The starting design is a helical minibinder of 93 residues, set against an archaeal NodB homology domain-containing protein.

Target sequence: MPYVALTIDLDRDYPVPVSGALKAASYSPECKPSFTCTIKGLKALSSILEETGIKATFFIEARALQHINAQEEALVSIITRNEIGCHGLDHEDLAGKYTGISISPPRQLALIKKATEIISKITRSKPTGFRAPYLSTTPNLGEILRTLNYRYDSSIYLESFKPPHPYPLGCKVYEIPLPLYPLGERKASLYTWTLHEGKRSIDEFKQILDVYLANDDGGLLVISTHTWHLAYRISSNLKLSPQQVQENVSLLYSLITYLEDKGSTLLPIGEYLKKDKTKTGKSF

Starting binder: GIEEVYADFIKKLFEKAENLSLKEIRKSIDDFFESQKQKIGLLQLANVLENLPVDKKIKSVINNFLKTGGFHPEESPESILFDLIDEYLKSLK

The binder's L42 and L43, in helix 3, form backbone hydrogen bonds with the target loop carrying K97 and Y98. A binder loop, H72 to E75, lies among target Y134, Y191, W193 and H226. In binder helix 5, F82 rests against target E185 and R186, while D83 and D86 form salt bridges to that arginine.

All structures and binding effects here are computed estimates, untested by experiment. Each candidate makes several edits to the parent, the best binder so far.

Gain, loss or no change from G41→A, L43→V, L66→K and H72→I?

Prediction: A large loss. No reliable pose emerges, so the new contacts are unknown. In the parent, L43 lies against target L22, S26 and Y98, and H72 against target W193. Shortening the leucine or putting a charge in place of the binder's hydrophobic L66 could be costly, but the edits cannot be separated.

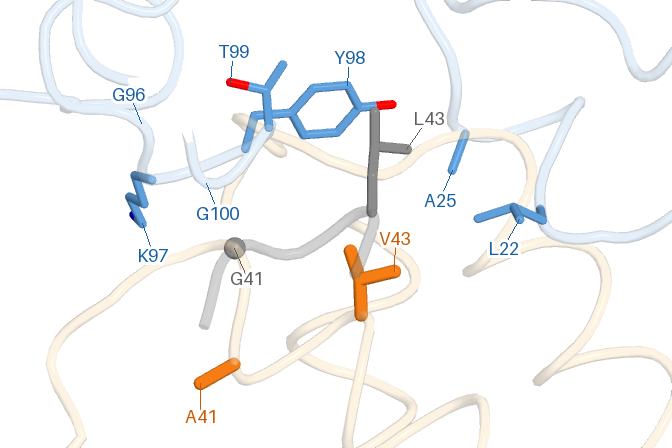
L43→V and G41→A are laid onto the parent's pose, with old side chains gray, new ones orange, and target residues, including L22, K97 and Y98, blue. Each close-up shows one of several predicted models, with close polar atoms joined by dashes; the text counts only contacts that most of the models share.

What happens to binding if we go with K23→F, E74→R and S76→D?

Prediction: It gets much weaker. Binder E74 hydrogen-bonds to target H226 and also meets L135 and K97. Arginine gives these up, keeping only the contacts with target Y157 and Y191. Binder F23 merely grazes target E185, where lysine sits snugly with a complementary charge. Both changes plausibly contribute.

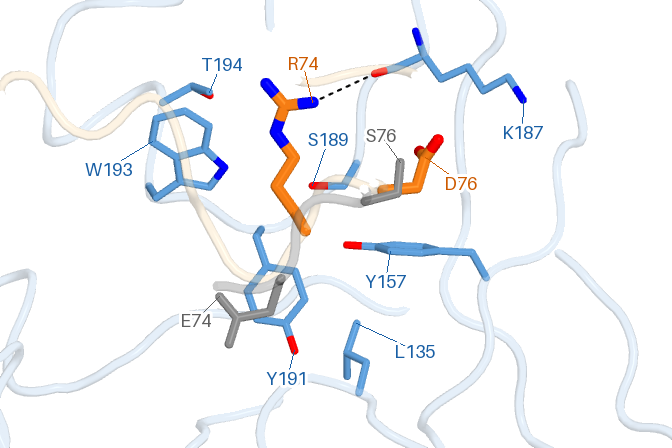
E74→R and S76→D appear with target L135, Y157, Y191 and W193.

True or false: L43→I, D83→S and D86→N together strengthen binding to the target?

Prediction: False; binding gets far weaker. The binder cannot be placed with confidence. Serine and asparagine are neutral and cannot replace the aspartates' salt bridges to target R186, a likely cost, although the differently branched side chain at binder position 43 may also matter.

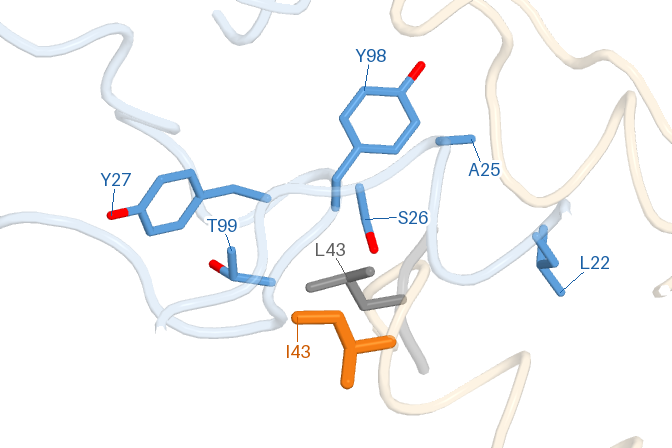
L43→I is shown with target L22, S26 and Y98.

Which direction does the affinity move with L43→V, L66→F and E74→F?

Prediction: Nowhere much; it stays about level. Binder V43 keeps its hold on target Y98 but loses L22 and S26, while binder F66 picks up target L22. Binder F74 trades the glutamate's hydrogen bonds for packing against target Y14, W193, H226, W228 and I234, largely aromatic company that suits a phenyl ring. Gains and losses may cancel, and the parent stays.

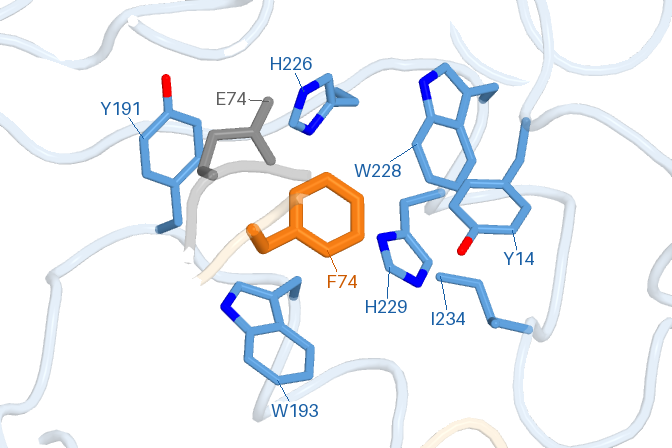
E74→F sits among target Y14, W193, H226 and W228.

What is the expected binding outcome of T68→Y, P73→Y and E74→I?

Prediction: Probably diminished binding. The pose shifts. Binder Y68 leans on target S235, and binder Y73 meets target W193 and T194 instead of the proline's partner, Y134. Binder I74 finds no lasting contact, which suggests that the glutamate's interactions are lost without enough in return.

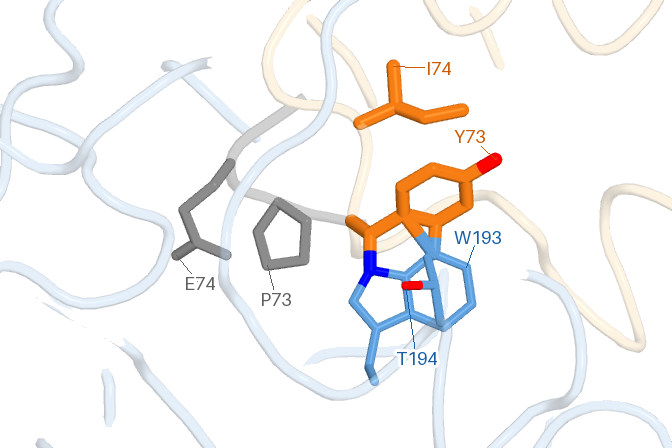
P73→Y and E74→I appear with target W193 and T194, the parent laid onto the new pose.

Do G41→D, F82→H and D83→Y bring a gain, a loss or no change?

Prediction: A large loss. With no dependable pose, the reasons are tentative. Binder G41 skims the target loop from G96 to G100, where aspartate may not fit. Tyrosine at binder position 83 also removes a charge that pairs with target R186, and histidine offers that arginine a smaller, more polar ring than F82 does.

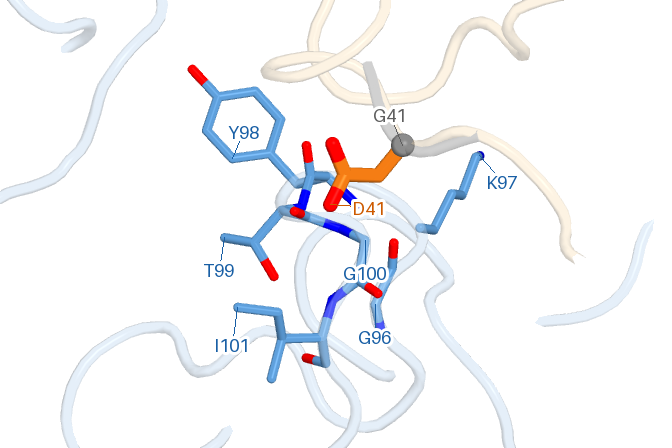
G41→D is laid onto the parent's pose beside target G96 to I101.

True or false: the combination L43→W, T68→N, D86→Q and K90→D strengthens binding?

Prediction: False; binding gets weaker. Binder W43 keeps the backbone bond to target Y98 but exchanges target L22 and S26 for Y27 and T99. Neutral Q86 on the binder only brushes target R186, so the missing salt bridge is a plausible cause.

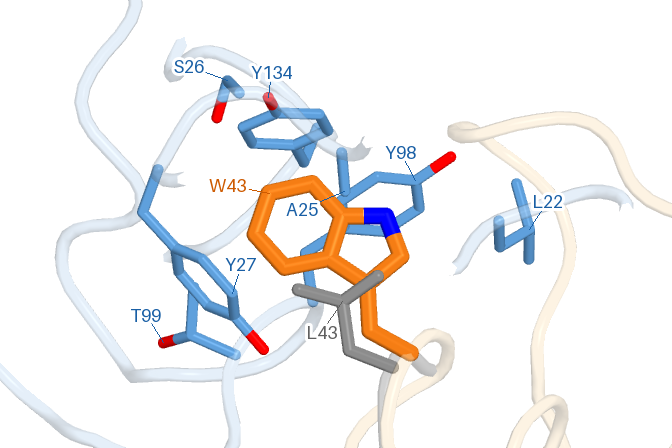
L43→W is shown with target Y27, Y98 and T99.

Which way does the affinity move with G41→A, L66→I and D86→E?

Prediction: Upward. Binder I66 makes a hydrophobic contact with target L22, where the leucine has no steady partner. The longer E86 keeps the salt bridge to target R186 and also lies against it. Binder A41, like glycine, only skims the target, while binder R26 gains packing with target E185 and K187. The added packing may explain the gain, though no edit is isolated. All three pass into the new parent.

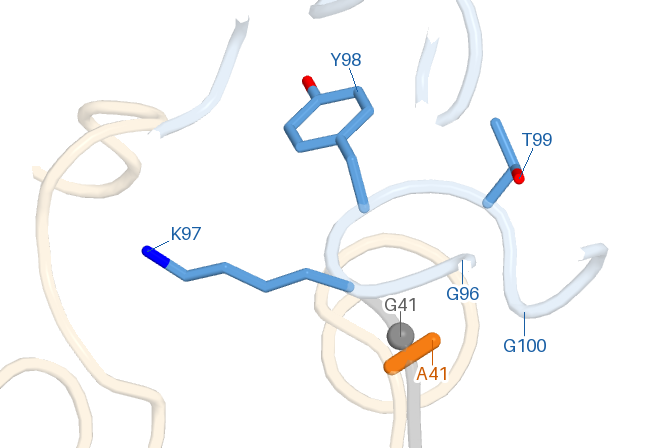
G41→A lies beside target G96 to G100.

What binding outcome should we expect from L43→W, T68→L and E75→H?

Prediction: Probably greatly diminished binding. In this parent, E75 both hydrogen-bonds to target W193 and rests against it; histidine bonds to target S189 instead. Binder W43 retains its backbone bond but swaps packing with target Y98 and T99 for S26. Binder position 68 still meets target S235, so the other edits look the likelier causes.

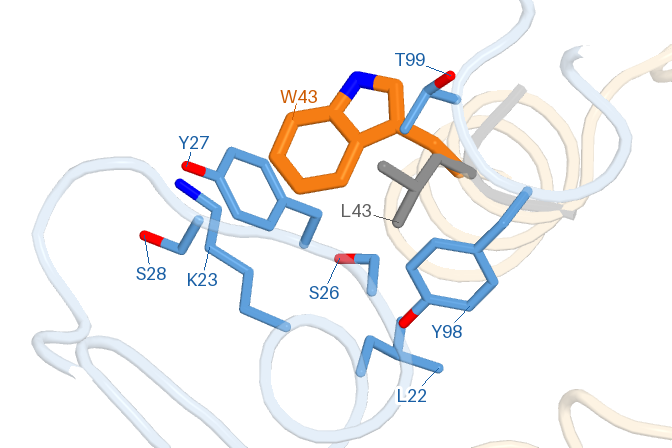
L43→W appears with target S26, Y98 and T99.

Is it gain, loss or no change with L22→Y, E50→D, T68→E and E75→V?

Prediction: A loss. Binder V75 still touches target W193, but its side chain cannot hydrogen-bond. Binder Y22 has less contact with target E185 than the leucine does. A new backbone hydrogen bond between binder E68 and target K199 apparently fails to compensate.

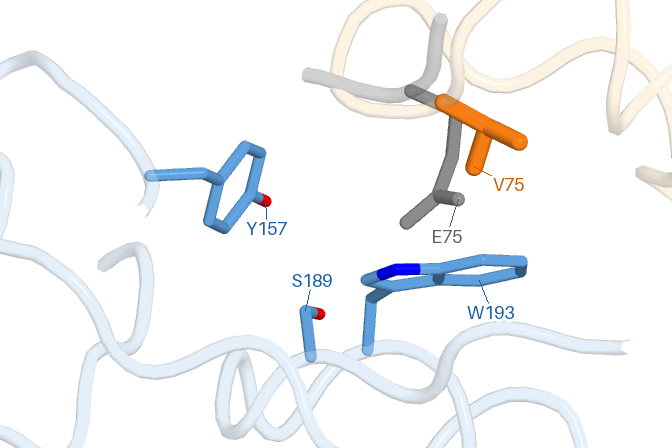
E75→V is shown with target Y157, S189 and W193.

What happens to binding with A41→R, F71→Y and F82→I?

Prediction: It weakens sharply. No trustworthy pose is available to explain why. Arginine is far bulkier than alanine and may crowd the target loop around Y98, while isoleucine removes the binder ring that lies against target E185 and R186.

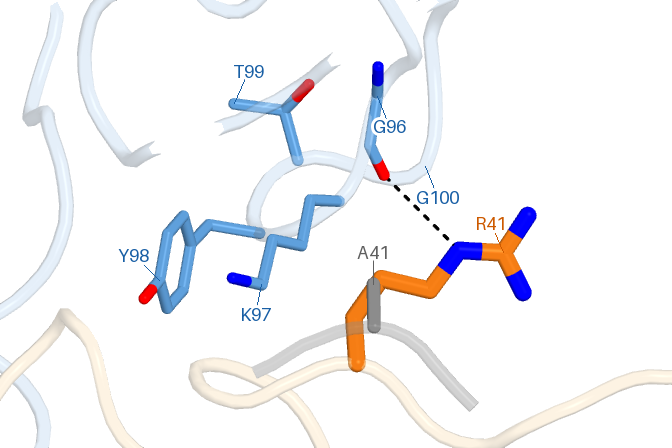
A41→R appears beside target G96 to G100.

True or false: L43→Y, E75→R, D83→R and E86→K tighten binding?

Prediction: False; binding gets far weaker. The binder's placement becomes uncertain. Three of its acidic residues turn basic, including the salt-bridge partners of target R186, so charge repulsion is a reasonable suspicion.

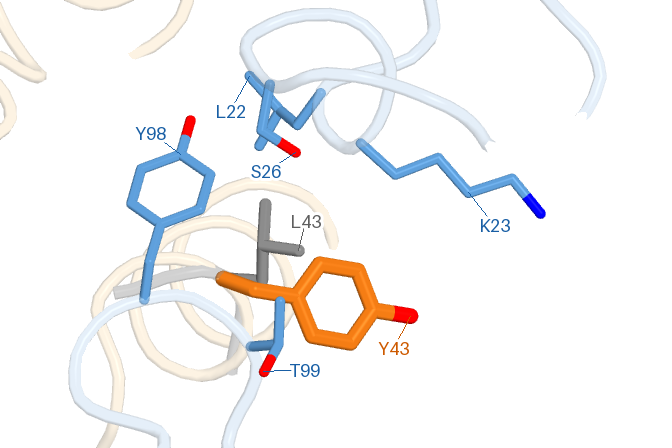
L43→Y is laid onto the parent's pose near target L22, S26 and Y98.

Where does the affinity go with L22→F, R26→H, E50→D and P73→V?

Prediction: Steeply downward. In the parent, L22 and R26 rest on target E185, with R26 also reaching target K187, and P73 fits against target Y98 and Y134. Replacing proline may loosen the binder loop, and histidine lacks arginine's reach, but without a credible pose these remain guesses.

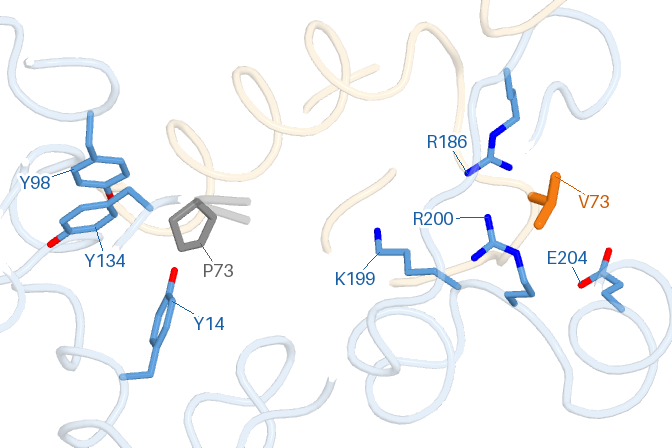
P73→V is laid onto the parent's pose, with target residues including Y14, Y98 and Y134.

What is the expected binding outcome of S21→T, N47→E and T68→E?

Prediction: Probably about unchanged binding. Binder positions 21 and 47 make no lasting target contact before or after. Binder E68 stays against target S235 and adds a backbone hydrogen bond with K199, perhaps offset as binder L22 loses its packing with target E185. The parent is kept.

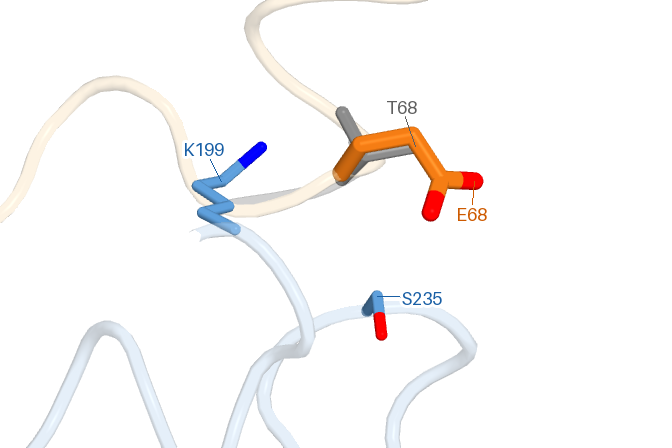
T68→E is shown with target K199 and S235.

Gain, loss or no change from N47→E, K56→E and T68→E?

Prediction: Essentially no change. Binder E47 only grazes target K23, binder position 56 stays out of contact, and E68 meets target S235 as threonine does. Binder L43 gains target K23 while binder I66 loses target L22. The extra negative charge forms no new salt bridge, which may be why it achieves little.

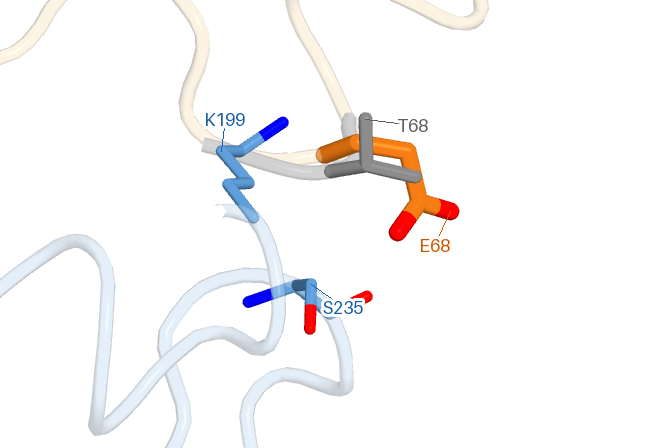
Target K199 and S235 are drawn beside T68→E.

What happens to binding if we go with N47→E, T68→E, F71→V and H72→I?

Prediction: It improves. Binder E68 now forms a salt bridge with target K199. Binder V71 gives up a glancing contact with target Y14, and hydrophobic I72 takes over from histidine against target W193. That tryptophan loses its packing with binder E75 but gains binder P73 and a backbone hydrogen bond with G69; P73 also bonds through the backbone to target K97. Since N47→E and T68→E bring no gain in the previous two candidates, the loop edits plausibly help by reseating this stretch. All four edits enter the new parent.

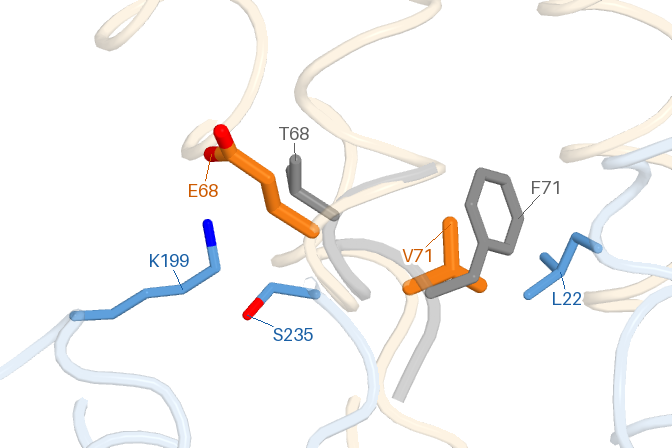
T68→E and F71→V appear with target L22, K199 and S235.

True or false: K23→H, K67→R, I72→E and D83→I strengthen binding to the target?

Prediction: False; binding gets much weaker. Binder I83 touches target R186 but cannot pair with its charge. Binder E72 scarcely reaches target W193, and the backbone bond from binder G69 to that tryptophan disappears. These losses seem to outweigh a new hydrogen bond between binder H23 and target E185, and the parent stands.

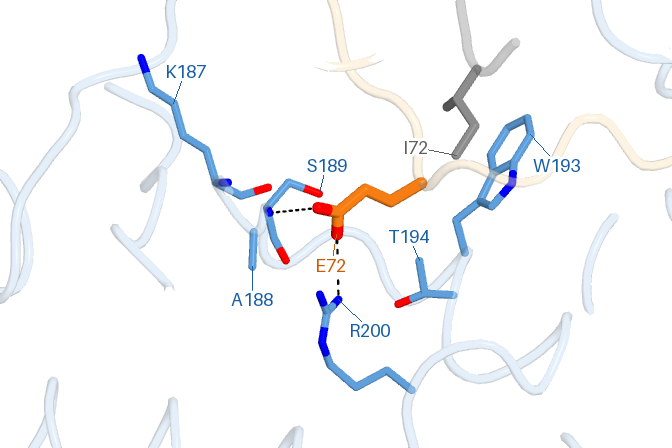
I72→E is shown with target S189, W193 and T194, the parent laid onto the new pose.

The best design overall carries G41→A, L66→I and D86→E, followed by N47→E, T68→E, F71→V and H72→I. Its interface is modeled with confidence, and it is predicted to bind far better than the start.

Final binder: GIEEVYADFIKKLFEKAENLSLKEIRKSIDDFFESQKQKIALLQLAEVLENLPVDKKIKSVINNFIKEGGVIPEESPESILFDLIEEYLKSLK

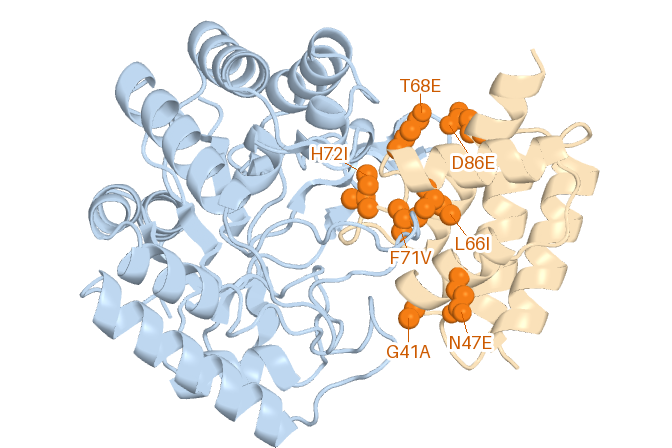
The whole final complex has the target in pale blue and the binder in pale orange, with orange spheres marking side chains that differ from the start.

What does this target want from a binder?

The predictions favor acidic side chains facing the target's basic ones: binder D83 and E86 at target R186, and binder E68 at target K199, though E68 does not ensure a gain. They also favor hydrophobic packing, with binder I66 on target L22, binder I72 and P73 on target W193, and binder F82 along target E185 and R186. Binder L22, K23 and R26 add support around target E185. Binder L42 and L43 hold the target's K97 and Y98 through the backbone, next to a small residue at binder position 41. At binder position 74, glutamate supplies a hydrogen bond to target H226, while phenylalanine appears tolerable through aromatic packing.

On the binder, the predictions disfavor removing the negative charge at 83 or 86, a charged residue at 41, a large aromatic at 43, glutamate at 72, arginine or isoleucine at 74, and the replacements tried for P73, E75 and F82. Because every candidate combines edits, these preferences are inferred from patterns, and none is established for a single residue alone.